Designing a minibinder against a Flammeovirga redoxin domain-containing protein

The binder covers a patch of loops and neighboring helices on its target, a redoxin domain-containing protein from Flammeovirga. Part of this surface displays hydrophobic side chains, and part offers charged groups, amides and exposed backbone. Nothing here has been measured in a laboratory: all structures and effects on binding are computed predictions.

Target sequence: MLQNIELLTSKGEVFRFKEVIHQKLQITFLASCEAKLDVEHLKRLKLAYNTILEKHFYPIVIINCNDTLLQKNIKKLKLPFLVLSDPSARIAKRFNCFLKPIGIIQRSTIWFEENEKQIKKINYMSDVNQHITYLLQL

Starting binder, 80 residues: MSEENKERAKKIKEQFEKVAEYAEENEGKGKKLILELLEQVKDIIQGVYSNSKDPKQKEEFRKLLKEAIKKKKELKKKLQ

In the starting model, the binder's first helix runs from target Asn64 and Leu69 to the loop carrying Ile102 and Ile104. Its second helix reaches from target Leu99 and Met125 to Glu34 and Asn73. Each candidate is made from, and compared with, the current lead, which at first is this starting binder.

1. Would E36Q/Q40S disrupt binding to the target? Prediction: Yes, severely. On the second helix, Glu36 rests against target Met125 and hydrogen-bonds to Ser126, whereas Gln36 only grazes them. Ser40 bonds to target Arg107 but gives up Gln40's hold on Ile104 and the Ile105 backbone. Farther away, binder Arg8 and Asn51 lose hydrogen bonds, suggesting that the disturbance spreads along the interface. Neither mutation is kept.

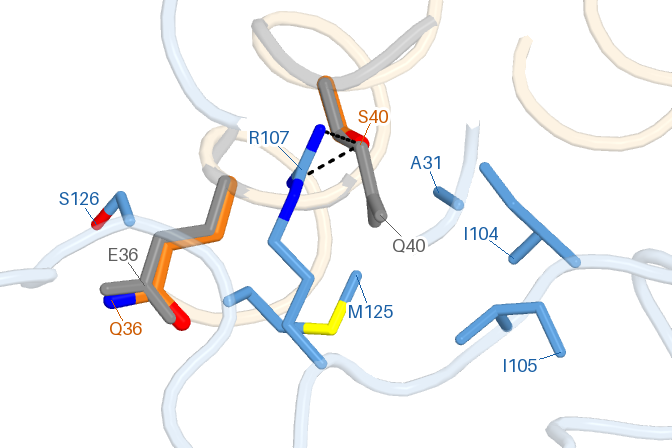
Q40S and E36Q near target Ile104, Ile105, Arg107, Met125 and Ser126, with old side chains gray, new ones orange and target residues blue. Here and below, any dashes link polar atoms that lie close in one sampled model; the text follows the consensus of the predictions, so the two can differ.

2. Does N5H/Q15H/E36D/D43N make the binder–target association less stable? Prediction: Yes, much less stable. No reliable bound arrangement emerges, so the new contacts are unknown. In the current lead, Asn5 is marginal, but Gln15 bonds to the backbone of target Gly103, Glu36 to target Ser126, and Asp43 to the backbone of target Lys36 and Leu37. Changing the reach or chemistry of these polar groups may spoil that fit.

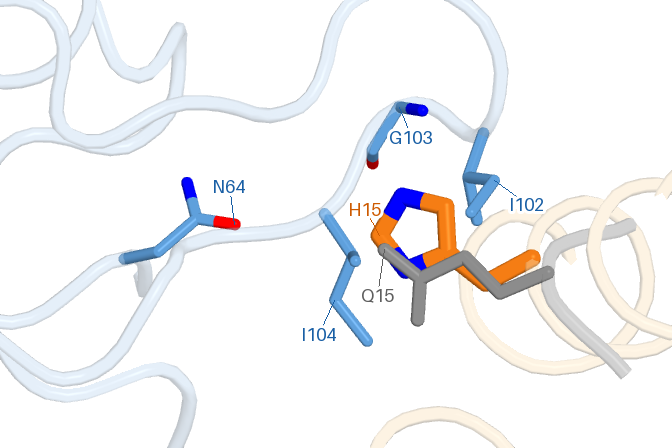
Q15H beside target Asn64, Ile102, Gly103 and Ile104.

3. What does E4L/K11R/Y22L/L37V do to binding? Prediction: It strengthens binding. On the first helix, Leu22 settles against target Ile102, where Tyr22 has no steady contact. Val37 shifts from target Leu99 to Ile102 while keeping Met125. Arg11 bonds to the backbone of target Asn64 and Pro87, and Leu4 loosens contact with target Asn66. The unchanged Gln40 switches from target Ile104 and Ile105 to hydrogen bonds with Asp38 and Arg107. Better burial of Ile102 is a plausible cause, though no mutation is isolated. This candidate becomes the current lead.

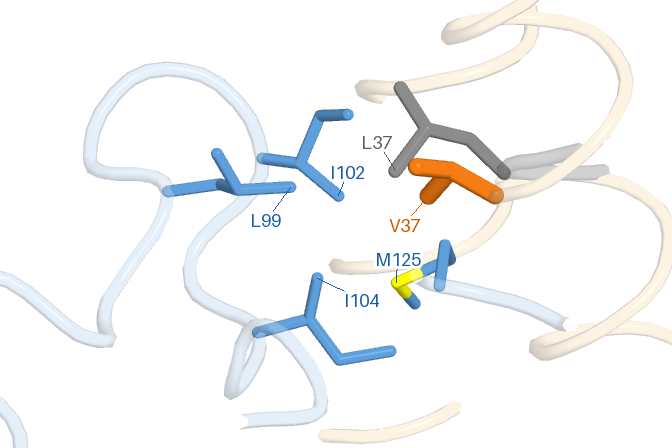
L37V among target Leu99, Ile102, Ile104 and Met125.

4. Does R11S/K18W/D43V/G47H confer improved recognition of the target? Prediction: No, recognition worsens greatly. The candidate cannot be placed on the target with confidence. Serine may be too short to replace Arg11's backbone bonds, and histidine adds bulk where Gly47 skims target Glu34. Lys18's contact with target Ile102 and Asp43's with target Ala35 are also at stake, so the cause stays open.

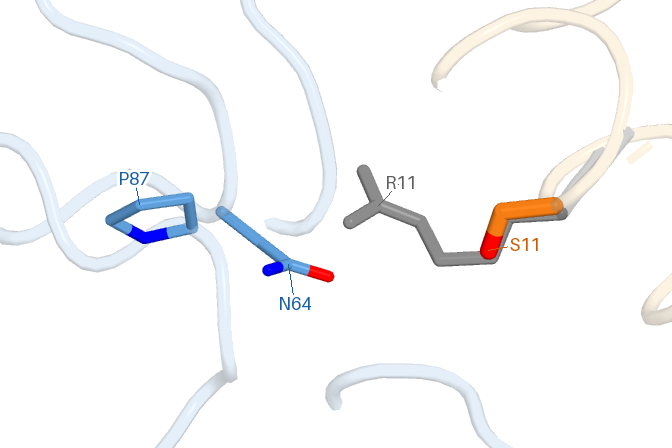
R11S, laid onto the earlier design's pose, near target Asn64 and Pro87.

5. Up, down, or flat: binding after R11Q/V48I? Prediction: Flat. Gln11 still hydrogen-bonds to target Asn64, though not to Pro87, and Ile48 lies against target Glu34 as valine does. Binder Arg8 adds a bond to the backbone of target Ala31. Each replacement seems to preserve the main job of its position, and the current lead stays.

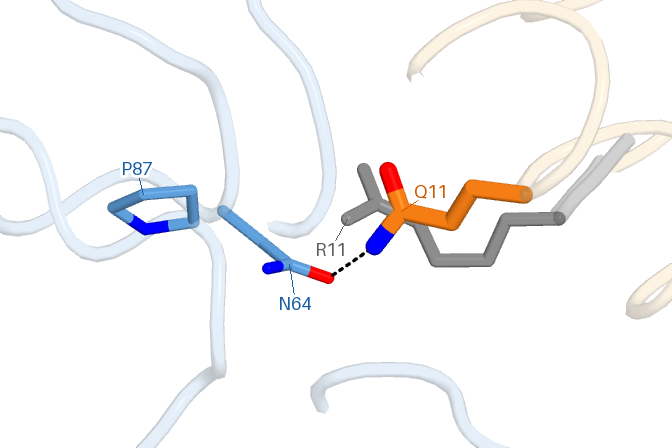
R11Q beside target Asn64 and Pro87.

6. Is this binder improved by R11K/K18E/V37I/I44Y? Prediction: It appears not; binding worsens sharply. Lys11 bonds to target Asn64, Glu18 extends its contact to target Pro101, and Ile37 adds target Leu99 and Ile104. Tyr44 lies against target Ala35 and Ile104 instead of Ser32. Meanwhile, binder Gln40 loses its bonds to target Asp38 and Arg107. Bulkier neighbors may displace it, at a cost the added packing cannot repay.

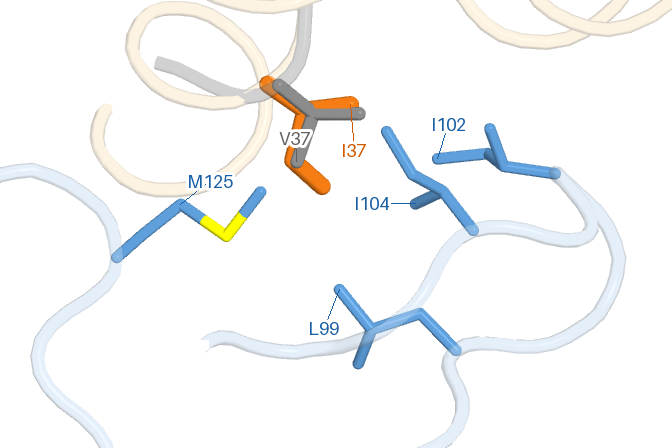
V37I among target Leu99, Ile102, Ile104 and Met125.

7. Would R11Y/Q15E/E36L/I44L disrupt binding to the target? Prediction: Yes, badly. The modelled complex is too uncertain to read contacts from. Arg11, Gln15 and Glu36 all form hydrogen bonds to the target in the current lead. Glutamate lacks glutamine's donor group, and a leucine side chain cannot bond to target Ser126, so lost polar contacts may contribute. Leu44 also alters the shape facing target Ser32.

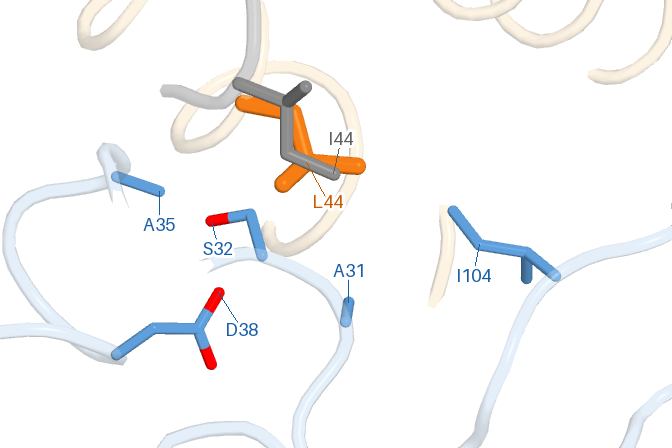
I44L near target Ala31, Ser32, Ala35, Asp38 and Ile104.

8. Does N5V/L33F make the binder–target association less stable? Prediction: No, association becomes more stable. On the second helix, Leu33 has no lasting contact, but the larger Phe33 reaches target Leu99, which binder Val37 now touches too. Arg11 loses its bond to target Pro87. Position 5 has no steady contact before or after, so covering the hydrophobic Leu99 is the likelier explanation, although the mutations are not tested apart. Both pass into the current lead.

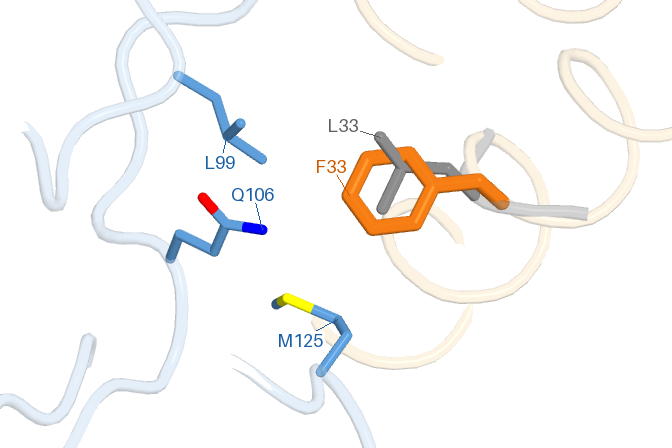
L33F near target Leu99, Gln106 and Met125.

9. What does Q40S/V48I do to binding? Prediction: It weakens binding. The Gln40 amide can both donate and accept hydrogen bonds, which suits target Asp38 and Arg107. The shorter Ser40 bonds to neither and only brushes target Ile104 and Met125. Ile48 also eases away from target Glu34. Since V48I is tolerated in candidate 5, suspicion falls mainly on Q40S.

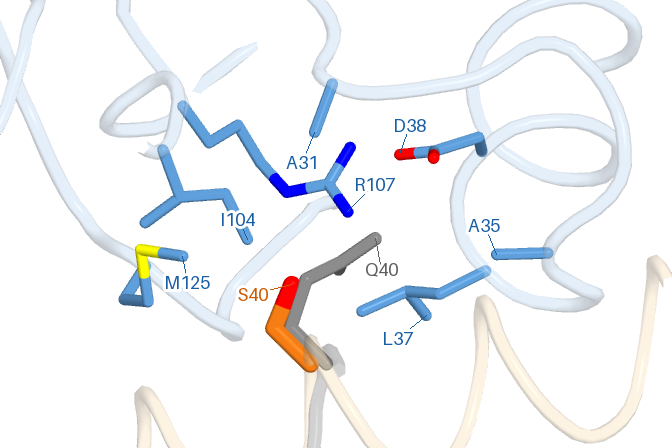
Q40S near target Asp38, Ile104, Arg107 and Met125.

10. Does V19L/E36Q confer improved recognition of the target? Prediction: No, recognition worsens. Leu19 still meets target Ile102 and Gln36 still meets target Met125, so their own contacts do not explain the decline. Binder Gln15 shifts its packing from target Gly103 and Ile104 to Ile102, and binder Arg8 leaves target Leu69. The larger leucine may be nudging the first helix.

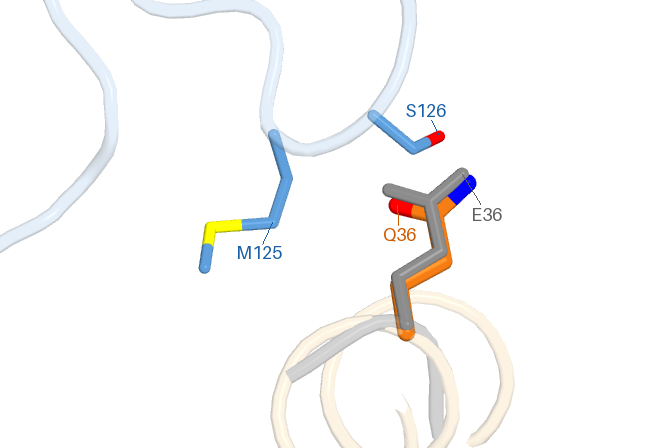
E36Q beside target Met125 and Ser126.

11. Up, down, or flat: binding after Q15L/V19T/L22E/V48S? Prediction: Down. Leu15 lies along target Ile102 to Ile104 but cannot keep the hydrogen bond to the Gly103 backbone. Thr19 hardly reaches target Ile102, and Ser48 has little contact with target Glu34. Glu22 stays against target Pro101 and Ile102, bringing a charge to a nonpolar spot. Polarity appears mismatched in both directions.

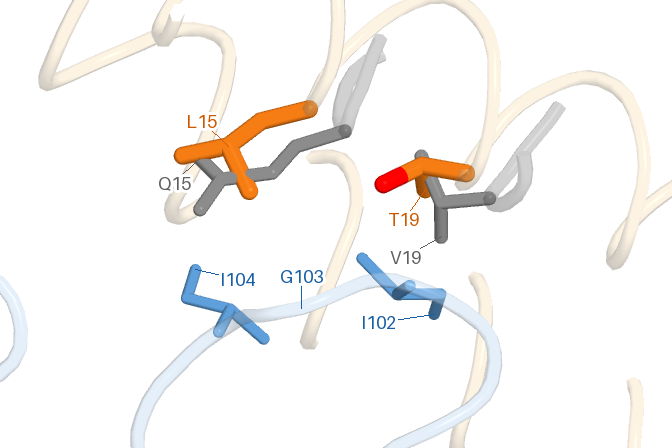
Q15L and V19T beside target Ile102, Gly103 and Ile104.

12. Is this binder improved by Q15N/E36Q? Prediction: It appears not; binding is about the same. Asn15 gives up glutamine's packing but hydrogen-bonds to the backbone of target Ile102 and Gly103, suggesting that either amide can serve. Gln36 stays on target Met125, while binder Arg11 regains target Pro87 and binder Arg8 touches target Cys65. Tolerance of E36Q here points toward V19L as the trouble in candidate 10. The current lead is unchanged.

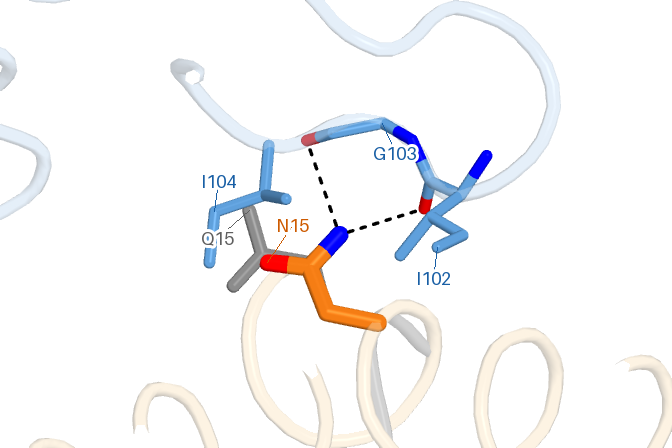
Q15N beside target Ile102, Gly103 and Ile104.

13. Would K18R/L35Y/Q40V/I69R disrupt binding to the target? Prediction: Yes, binding is weakened. Arg18 keeps lysine's contact with target Ile102, and binder positions 35 and 69 remain off the interface. Val40 touches target Met125 but has no polar group for Asp38 or Arg107. That loss, along with reduced packing on target Leu99, Pro101 and Met125, probably outweighs new backbone bonds to target Pro87 and Lys36.

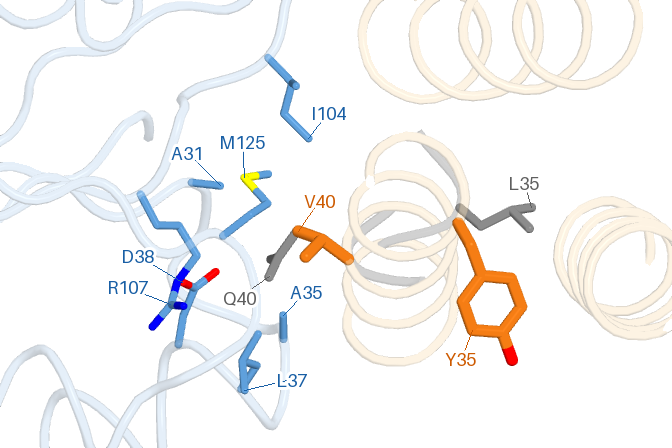
Q40V and L35Y, shown with target Asp38, Ile104, Arg107 and Met125.

14. Does Q15I/F33Y/E36S/Q40F make the binder–target association less stable? Prediction: Yes, far less stable. Phe40 spreads over target Ala31, Leu37, Asp38, Ile104, Arg107 and Met125, but forms none of glutamine's hydrogen bonds. Ile15 loses the bond to target Gly103, and Ser36 scarcely meets target Met125. Tyr33 leaves target Leu99 for Met125 and bonds to Gln106 and the Asn123 backbone. Covering charged groups with a nonpolar ring may be one of several costs.

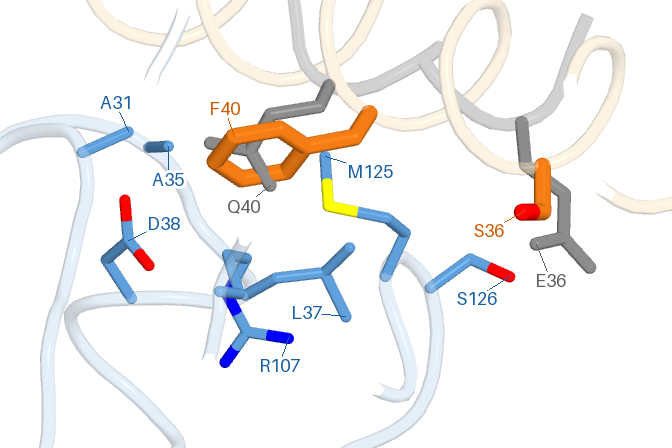
Q40F and E36S near target Leu37, Asp38, Arg107, Met125 and Ser126.

15. What does V19L/V37I/Q40V/V48I do to binding? Prediction: It weakens binding greatly. Leu19 and Ile48 keep their partners, but Ile37 loses target Met125, and Val40 again forfeits the bonds to target Asp38 and Arg107. Binder Gln15 and Leu22 also lose some packing along the target loop from Pro101 to Ile104. Enlarging the valines may unsettle the fit and compound the loss of Gln40.

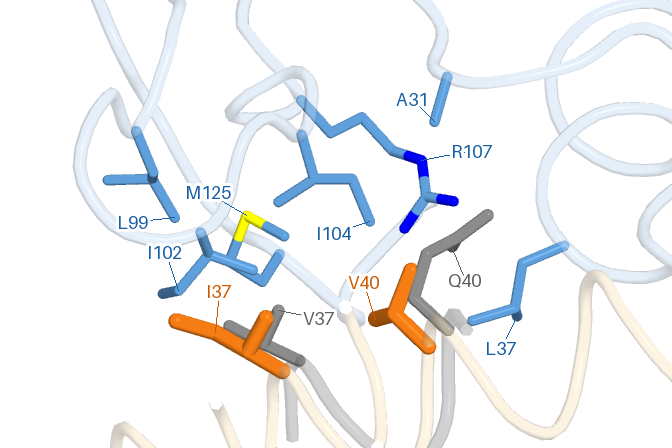
Q40V and V37I near target Leu99, Ile102, Ile104, Arg107 and Met125.

16. Does R8L/V19I/L22A/N51Y confer improved recognition of the target? Prediction: No, recognition is much worse. Leu8 cannot form Arg8's salt bridge with target Glu34. Ala22 falls short of target Pro101 and Ile102, though Ile19 stays on the latter. Tyr51 trades a hydrogen bond with target Asn73 for packing there and on Glu34. Binder Gln40 also loses its bonds to target Asp38 and Arg107. Any of these losses could contribute.

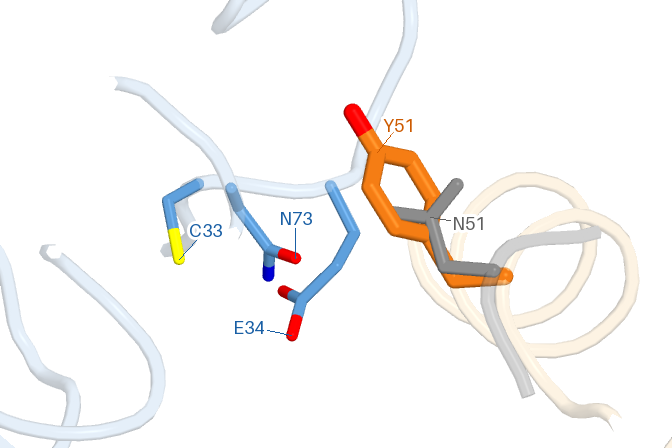
N51Y beside target Cys33, Glu34 and Asn73.

The best design overall is candidate 8, which carries E4L/N5V/K11R/Y22L/L33F/L37V. It is predicted to bind better than the starting binder, and its interface is modelled with confidence.

Final sequence: MSELVKERAKRIKEQFEKVAELAEENEGKGKKFILEVLEQVKDIIQGVYSNSKDPKQKEEFRKLLKEAIKKKKELKKKLQ

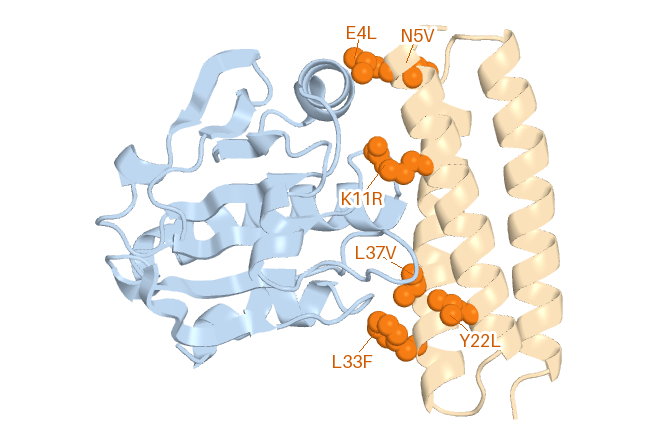
The whole final complex, with the target pale blue, the binder pale orange and side chains that differ from the start as orange spheres.

What does this target want from a binder? The predictions favor well-fitted hydrophobic cover for its loops: binder Val19 and Leu22 on target Ile102, Phe33 on target Leu99, and Val37 among target Leu99, Ile102 and Met125, with binder Lys18 and Glu36 alongside. They also favor polar partners for its polar groups. The clearest is Gln40, bonded to target Asp38 and Arg107; every candidate replacing it fares worse, though each carries other mutations too. Binder position 15 suits an amide, glutamine or asparagine, that reaches the backbone of target Gly103.

Less thoroughly tested are the salt bridge from Arg8 to target Glu34, the hydrogen bond from Asn51 to target Asn73, and the packing of Asp43, Ile44 and Val48 along target Ser32 to Ala35. Glutamine at binder position 11 or 36 and isoleucine at 48 can be tolerated. The predictions disfavor combinations that swap hydrogen-bonding side chains for nonpolar ones, shrink or charge position 22, or add bulk at 19, 37 or 44, even when the larger side chain touches more of the target.